A tyrosine near the end of adenylyl-sulfate kinase marked the site on this target, where the last helix lay beside an exposed β-strand. The starting design was a 63-residue minibinder. All structures and effects on binding described here were computed, not measured.

Target: MTFVIWLTGLPGSGKSAISRELLELLREQGVKCEYLKLDKFRKTIVRKPHYDVEERDFVYSILIEDATELAKKNKNVLIDATGYKKEWRDRLRKNVQNFVEVFIKCPLKVCIRREAQRPSSFIMHGIYKKALARKKKKKQYPGLGEVVGIDVPYEENARAEIVLESNRLSAKQAAVVILHYLSTRGHV

Starting binder: MTKKELAAKYGASEDGAIVQVKLKNGGTIALNIPYESDDEEGMERFEKAVDGLYELAEEEDKE

Structure prediction before any mutation:
């Protein structure tokens, strides 16, 4: 049986690090899995992102459709995307048979610290600092858009199959828990 | 174990049972395990998921 996993959580919560560890564990088990990382995915669709509500709805609708089509082709899918609207995650849940929502829970302070420590070569460097400065009306940042955790809330889902505290678990430990869940469901 | 008994022992969700395990460092891991069936096979899968989660939490504590 194939699976579709969505690793969801705030920017800086550790989604990409956990995704990398999980993909390695799956590879070691001989399990192929398609990796859909939102930031990379967005670059193929929108040349100059503005990150407004309408653009986000558009990008997530396409991501959900792509994941749905991969699942129809019996591919395992891992989605690495903030996905702060519960409705987006629920939409995919309705489309696929074996949906696993993994909430990477991380206090905002920790997310801010982690994001601030990113190399400046990352596309979205310093988003929290900029959002806070904008909120205090000290500066404007064209193209920043709404920052999840500052400008808009992350919408938690009581139906999430896995909730992990990334400030209390290493990326590998988190990935092992996810692999355990998949194993008990007959996916690995 | 029946759905009612599972909800009493763990936590109830819309689709299943919520099993939380606390780590020594104060963190938590929560699994929302859907009810698949009330028969012995469904219960065995559920218990295996729970037992495995506790085993993983104990390995964390040894570090």
């Amino acid at each position: 049986m194939t699976f579709v996993i969505w690793l969801t959580g705030l920017p800086g919560s550790g989604k990409s690090a956990i995704s990398r560890e999980l993909l390695e564990l799956l590879r070691e088990q001989g399990v192929k899995c398609e990796y859909l990382k939102l930031d990379k995915f967005r670059k193929t669709i929108v040349r100059k992102p503005h990150y407004d509500v309408e653009e986000r709805d558009f990008v997530y609708s396409i991501l959900i459709e792509d994941a749905t089509e991969l699942a129809k082709k019996n591919k395992n899918v891992l989605i690495d995307a903030t996905g702060y609207k519960k409705e987006w995650r629920d939409r995919l849940r309705k489309n696929v048979q074996n949906f696993v929502e993994v909430f990477i829970k991380c206090p905002l302070k920790v997310c801010i610290r982690r994001e601030a420590q990113r190399p400046s070569s990352f596309i979205m460097h310093g988003i929290y600092k900029k959002a806070l400065a904008r909120k205090k009306k000290k500066k404007q940042y064209p193209g920043l858009g709404e920052v999840v955790g500052i400008d808009v809330p992350y919408e938690e889902n009581a139906r999430a199959e896995i909730v992990l505290e990334s400030n209390r678990l290493s990326a590998k430990q988190a990935a092992v828990v996810i692999l355990h869940y998949l194993s008990t469901r007959g996916h690995v | 174990m029946t759905k009612k008994e599972l909800a009493a022992k763990y936590g109830a969700s819309e689709d299943g049972a919520i099993v939380q395990v606390k780590l020594k460092n104060g963190g938590t891991i929560a699994l929302n395990i859907p009810y698949e069936s009330d028969d012995e096979e469904g219960m065995e899968r559920f218990e295996k998921a729970v037992d495995g989660l506790y085993e993983l939490a104990e390995e964390e504590d040894k570090e």

That tyrosine was Tyr181; residues numbered from 158 upward are the target's, and those up to 63 the binder's. The binder's second strand paired with the target's strand at Glu161 and Val163, while its second helix lay against the target's helix. Each step changed the best design so far, called the parent.

## Step 1: N25G/E63P

Binder Asn25 lay against target Arg168 and hydrogen-bonded with it, and Glu63 bonded to target Gln173. The variant's predicted grip was looser than before, so the parent stayed. No reliable pose emerged. Losing the asparagine side chain was a plausible cause, but proline also removed a hydrogen-bonding group.

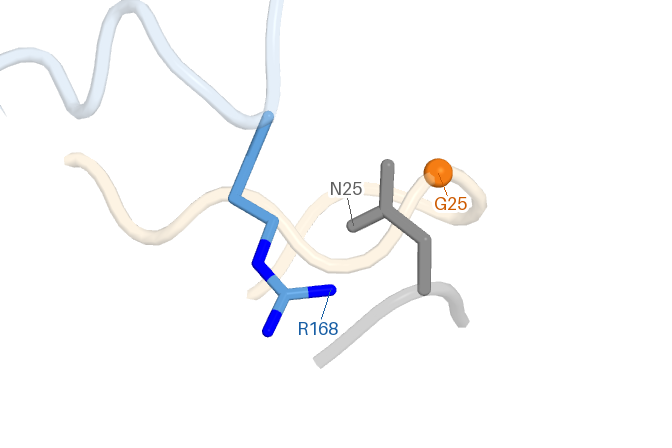
N25G beside target Arg168, laid onto the parent's pose, with the old side chain gray, the new one orange and the target blue. These views use one predicted model apiece and draw its polar contacts as dashes; a bond that most other predictions lack is treated as absent in the text.

## Step 2: E14D

Glu14, in a binder loop, only grazed target Arg159. The predicted interface was likely as good as the parent's, and the change was not kept. The shorter aspartate made no lasting contact, suggesting that this marginal charge pairing contributed little.

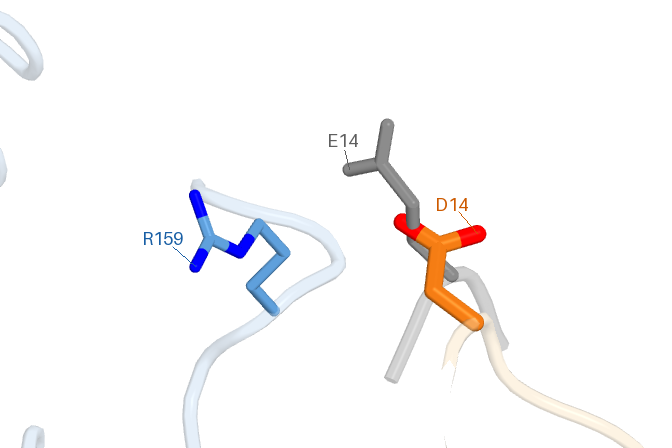
E14D near target Arg159.

## Step 3: L31M

Leu31, on the binder's second strand, rested against target Ile162 and Tyr181. Computed affinity came out ahead, and L31M entered the parent. Methionine kept both partners and reached His180, perhaps through its longer, more flexible side chain. Elsewhere, Leu23, Ala30 and Asp61 gained packing contacts, while Glu60 lost its bond to Gln173.

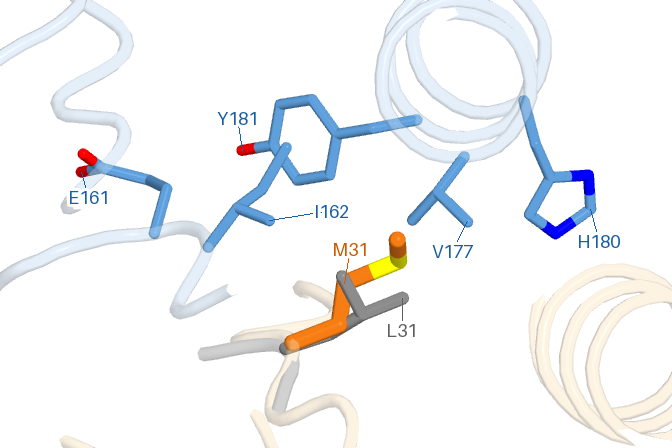
L31M among target Ile162, His180 and Tyr181.

## Step 4: G52A/E63Q

Gly52, in the binder's second helix, brushed target His180, and Glu63 now had no steady partner. The modelled grip was far looser than before, and both changes were dropped. The complex could not be placed with confidence. An added methyl group might have crowded the facing helices, though this pair could not isolate that effect.

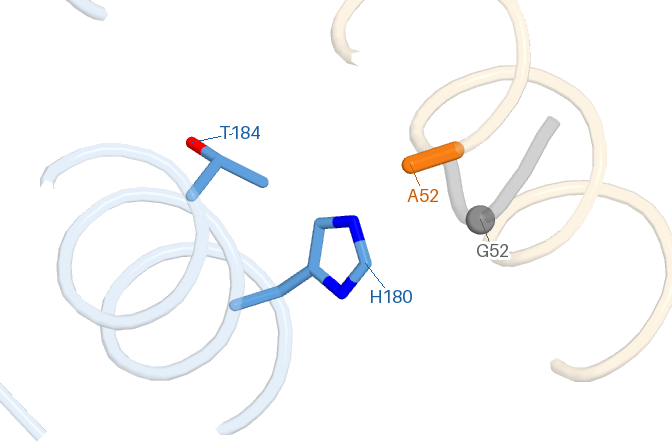
G52A facing target His180 and Thr184.

## Step 5: N25D/A30K/N32R

Asn25 held target Arg168, while Ala30 and Asn32 paired backbone to backbone with Val163 and Glu161. The computed interface was likely worse than that of the parent, which stayed. Strand pairing survived at both positions, and Arg32 reached the backbone of Ala158. However, Asp25 lost the bond to the Arg168 backbone, and Thr28 lost its backbone bond to Glu165. Aspartate lacks asparagine's amide donor, one possible reason for the decline.

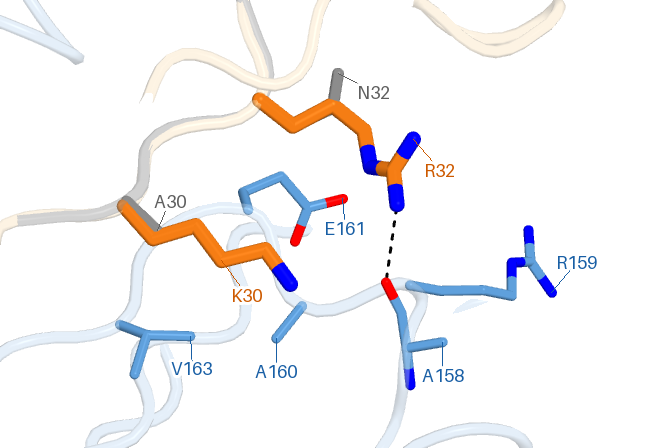
N32R and A30K along target Ala158, Glu161 and Val163.

## Step 6: G52A

Gly52, at the edge of target His180, was now changed alone. Predicted affinity fell far behind the parent's, and glycine stayed. There was no dependable pose. In this parent one methyl group was enough for a loss like that in step 4, possibly because the helices approached too closely to admit it.

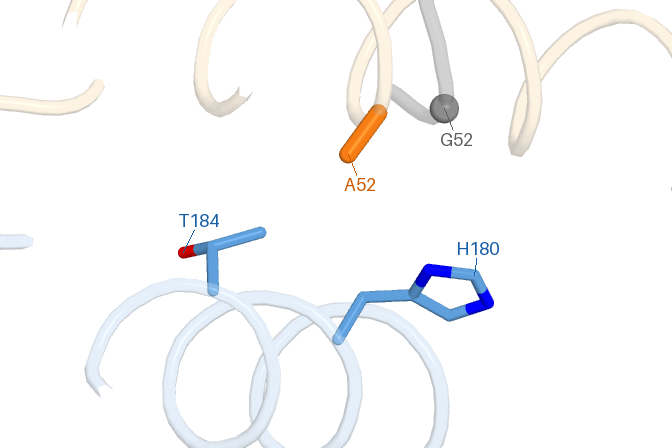
G52A alone, with target His180 and Thr184.

## Step 7: L23A/I29L/L53E

Leu23, on the binder's first strand, touched target Arg168 and Leu169. Ile29, on the second, sat against Leu164 and Val177, and helical Leu53 skimmed Val177 and His180. The predicted grip was much looser, and the variant was discarded. No pose was trustworthy. Shrinking one hydrophobic side chain, reshaping another and charging a third probably disrupted the nonpolar face or the binder's own core.

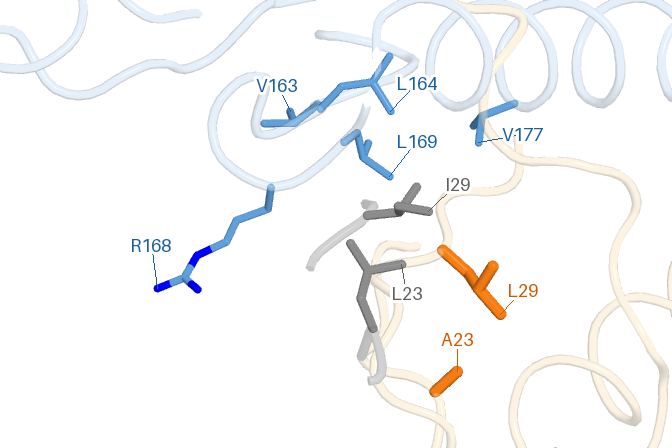
I29L and L23A, laid onto the parent's pose, near target Leu164, Leu169 and Val177.

## Step 8: G11N/G52A/E60L

Loop residue Gly11 and helical Glu60 had no stable target contacts, and Gly52 still brushed His180. The modelled interface was likely better than the parent's, and all three changes were carried forward.

Leu60 packed against Gln173, Asn11 found no partner, and Ala52 only grazed His180. Asn32 gained a bond to the Arg159 backbone and Glu63 one to Gln173, while Thr28 and Ala49 lost backbone bonds and Leu23 left Arg168. Alanine at 52 was therefore tolerable in this company. The new leucine may have helped the helix settle differently, but no variant separated its contribution.

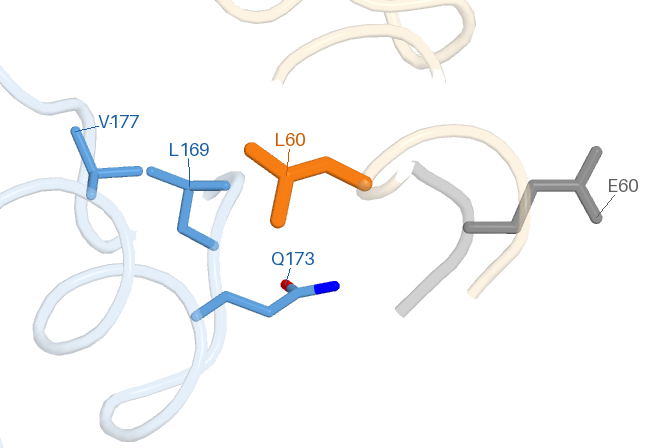
E60L near target Leu169, Gln173 and Val177, with the old binder laid onto the new pose.

## Step 9: N25S

Asn25 still engaged target Arg168 through backbone and side chain. Expected affinity came out behind, so asparagine remained. Serine bonded to the Arg168 backbone but lost the packing and the bond from its own backbone. It was probably too short to fill the same role, and a restored Thr28 bond to Glu165 did not compensate.

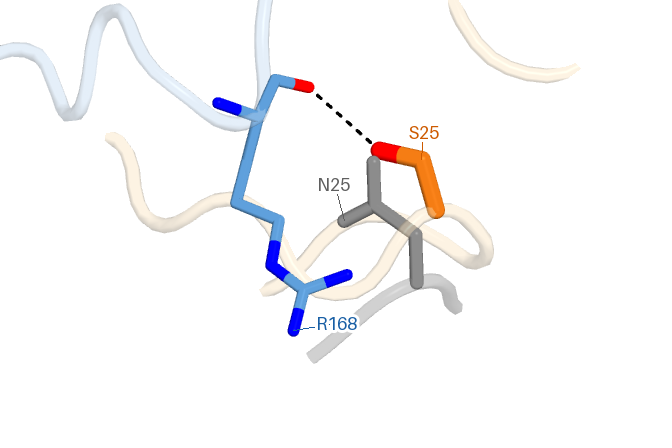
N25S beside target Arg168.

## Step 10: L56V

Leu56, in the binder's second helix, leaned on target Val177 and His180. The computed grip was looser than before, and the parent stood. Valine kept both partners, while Asn25 stopped packing against Arg168 and Thr28 regained its backbone bond. Being shorter and less suited to a helix, valine may have filled the space less well.

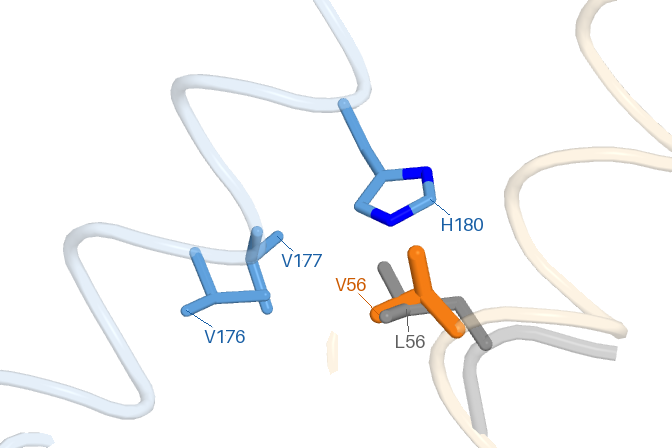
L56V against target Val176, Val177 and His180.

## Step 11: S13T/E63Y

Binder loop residues Ser13 and Glu63 hydrogen-bonded to target Arg159 and Gln173, respectively. The predicted interface was likely worse than the parent's, and neither change was kept. Thr13 had no steady contact and Tyr63 merely skimmed Gln173. Either lost bond could have contributed.

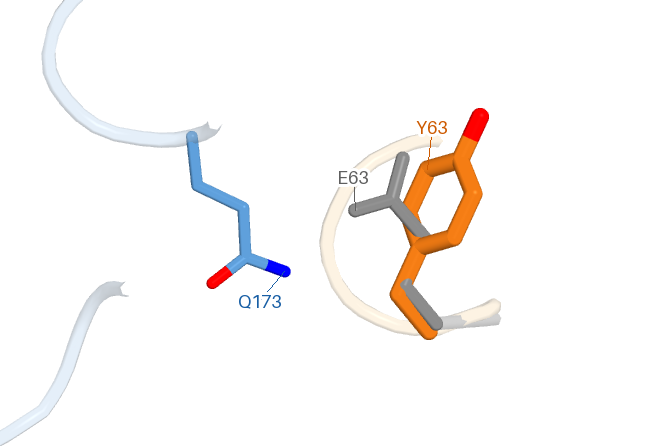
E63Y beside target Gln173.

## Step 12: G27Q/I29F/L60M

On the binder's second strand, Gly27 lightly touched target Glu165 and Arg168, and Ile29 nestled against Leu164 and Val177. Leu60 covered Gln173. Modelled affinity came out far behind, and the parent stayed. No reliable pose was available to explain it. A phenyl ring may have overfilled the space at 29, although the other changes could also have been responsible.

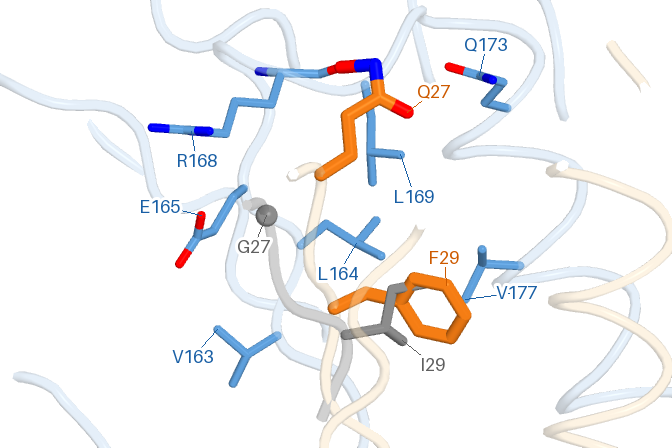
I29F and G27Q near target Leu164, Glu165, Arg168 and Val177.

## Step 13: A30V

Ala30 lay against target Val163 and paired with its backbone. The predicted grip was neither tighter nor looser, so alanine stayed. Valine made the same contacts, as expected for a position that worked mainly through its backbone.

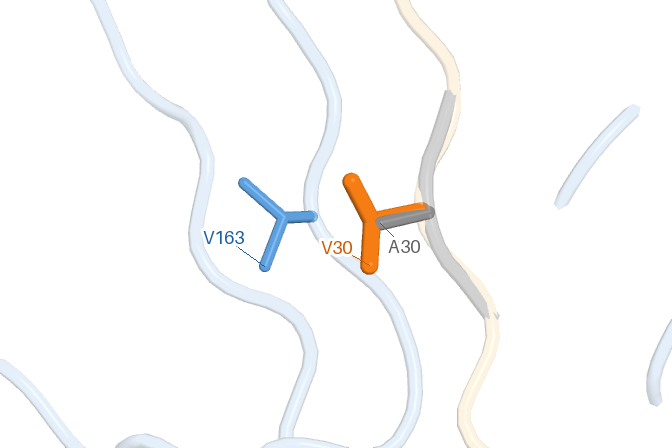
A30V beside target Val163.

## Step 14: N32T/E36R/L53M

Asn32 bonded to target Arg159 and Glu161, loop residue Glu36 formed a salt bridge with Arg185, and Leu53 grazed His180. The computed interface was likely equal to that of the parent, which was retained. Thr32 kept the strand pairing and bonded to the Ala160 backbone, Arg36 lost the bridge, and Met53 remained marginal. New contacts from Asn11 and Asp15 to Arg159, and from Thr28 to Glu165, may have offset the losses.

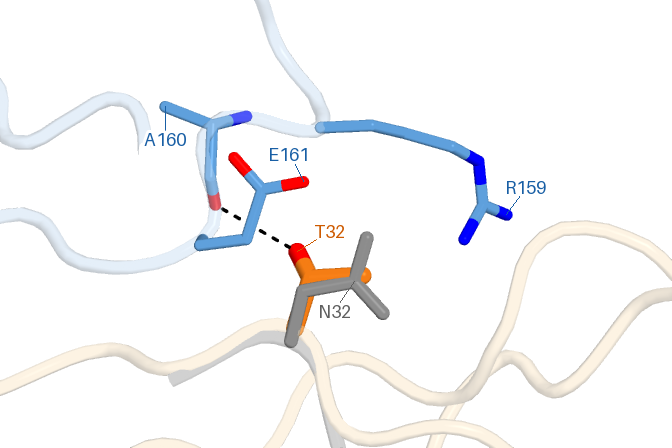
N32T alongside target Arg159, Ala160 and Glu161.

## Step 15: S13K/N32S

Ser13 and Asn32 both bonded to target Arg159, and Asn32 also paired with Glu161. Predicted affinity came out even, leaving the parent in place. Ser32 held on to Glu161, but those Arg159 bonds and the Glu36 salt bridge disappeared, while Thr28 regained its backbone bond. Ser13 thus seemed dispensable, which pointed tentatively to E63Y as the problem in step 11.

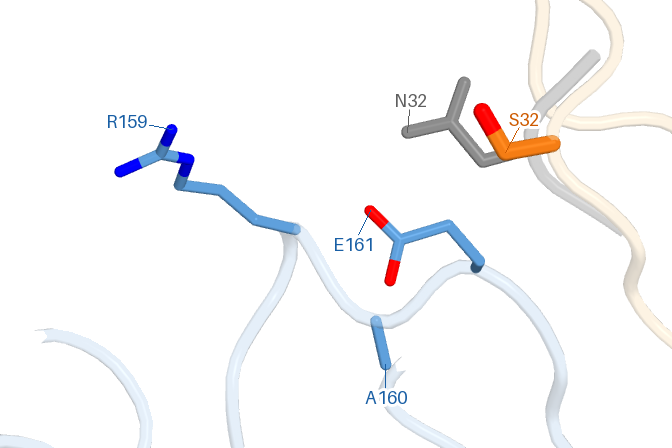
N32S alongside target Arg159, Ala160 and Glu161.

## Step 16: N32R

Asn32, the partner of target Arg159 and Glu161, was next changed alone. The modelled grip was about the same, and the change was not adopted. Arginine preserved the strand pairing, lay along Arg159 and bonded to the Ala158 backbone, while the Glu36 bridge was again lost. This made N32R a less likely culprit in step 5, although the parent differed.

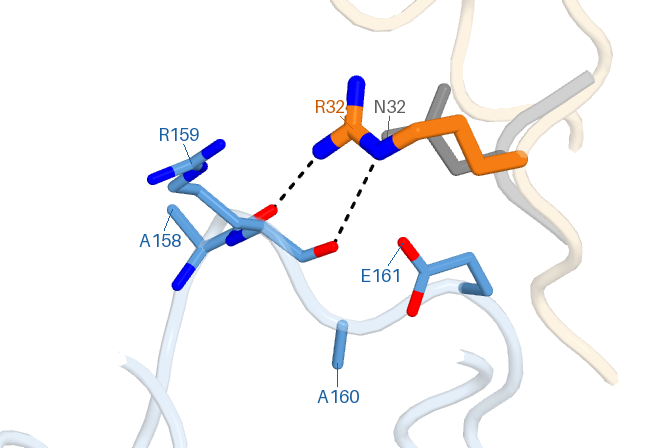
N32R near target Ala158, Arg159 and Glu161.

## Step 17: L6I/M31L

Leu6, in the binder's first helix, had no lasting target contact, and Met31 by now rested on Val177 and Tyr181. The predicted interface was likely better than the parent's, and both changes were kept. Leu31 packed against Ile162 and Tyr181, the Asn32 backbone gained a bond to Tyr181, and Ile6 stayed off the interface. This reversed step 3, so either the intervening changes had altered the best fit at 31, or Ile6 helped indirectly through the fold.

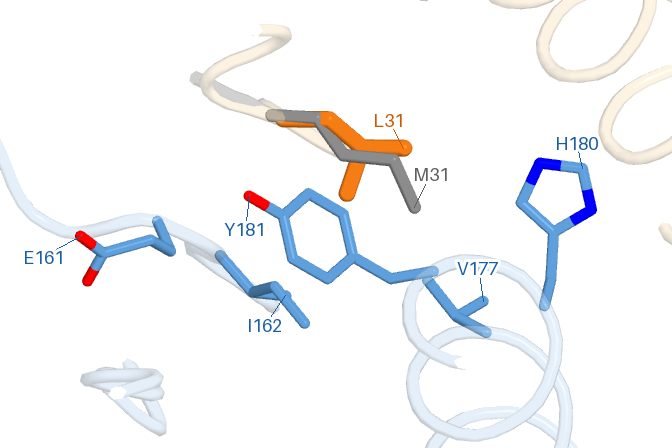
M31L among target Ile162, Val177 and Tyr181.

## Step 18: L23F

Leu23, on the binder's first strand, only just reached target Leu169. Computed affinity came out far behind, and leucine stayed. Phe23 did pack against Leu169, so the contacts did not explain the loss. The larger ring may have strained the binder's own packing.

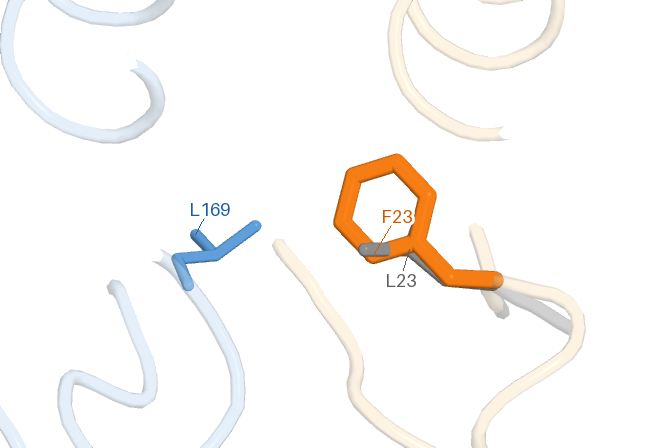
L23F beside target Leu169.

## What the predictions favored

The best design came from step 17 and was predicted to bind far better than the start. It carried L6I/G11N/G52A/E60L, with position 31 back at leucine.

Final binder: MTKKEIAAKYNASEDGAIVQVKLKNGGTIALNIPYESDDEEGMERFEKAVDALYELAEELDKE

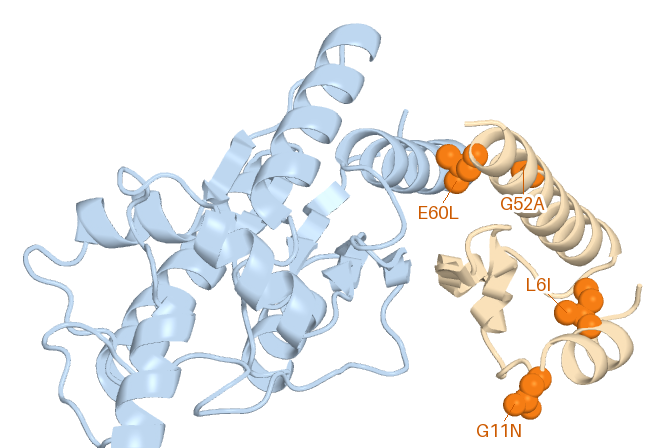
The final complex, with the target pale blue, the binder pale orange and side chains that differ from the start as orange spheres.

The predictions favored a binder strand paired with the target's, through the backbones of positions 30 and 32 to Val163 and Glu161, with Thr28 bonding to Glu165. Alanine or valine served at 30, and several polar side chains served at 32. Beside this strand, they favored medium-sized hydrophobic residues: isoleucine at 29 against Leu164 and Val177, leucine or methionine at 31 against Ile162 and Tyr181, and leucine at 56 against Val177 and His180. At the edges, asparagine at 25 suited Arg168, and Leu60 and Glu63 met Gln173. The Ser13 bond to Arg159 and the salt bridge to Arg185 appeared optional.

The predictions argued against shortening Asn25 or Leu56 and against phenylalanine at 23. Both combinations that altered Ile29 fared very badly, though neither isolated it. Alanine at 52 was tolerated only alongside G11N/E60L, and was a change to avoid on its own.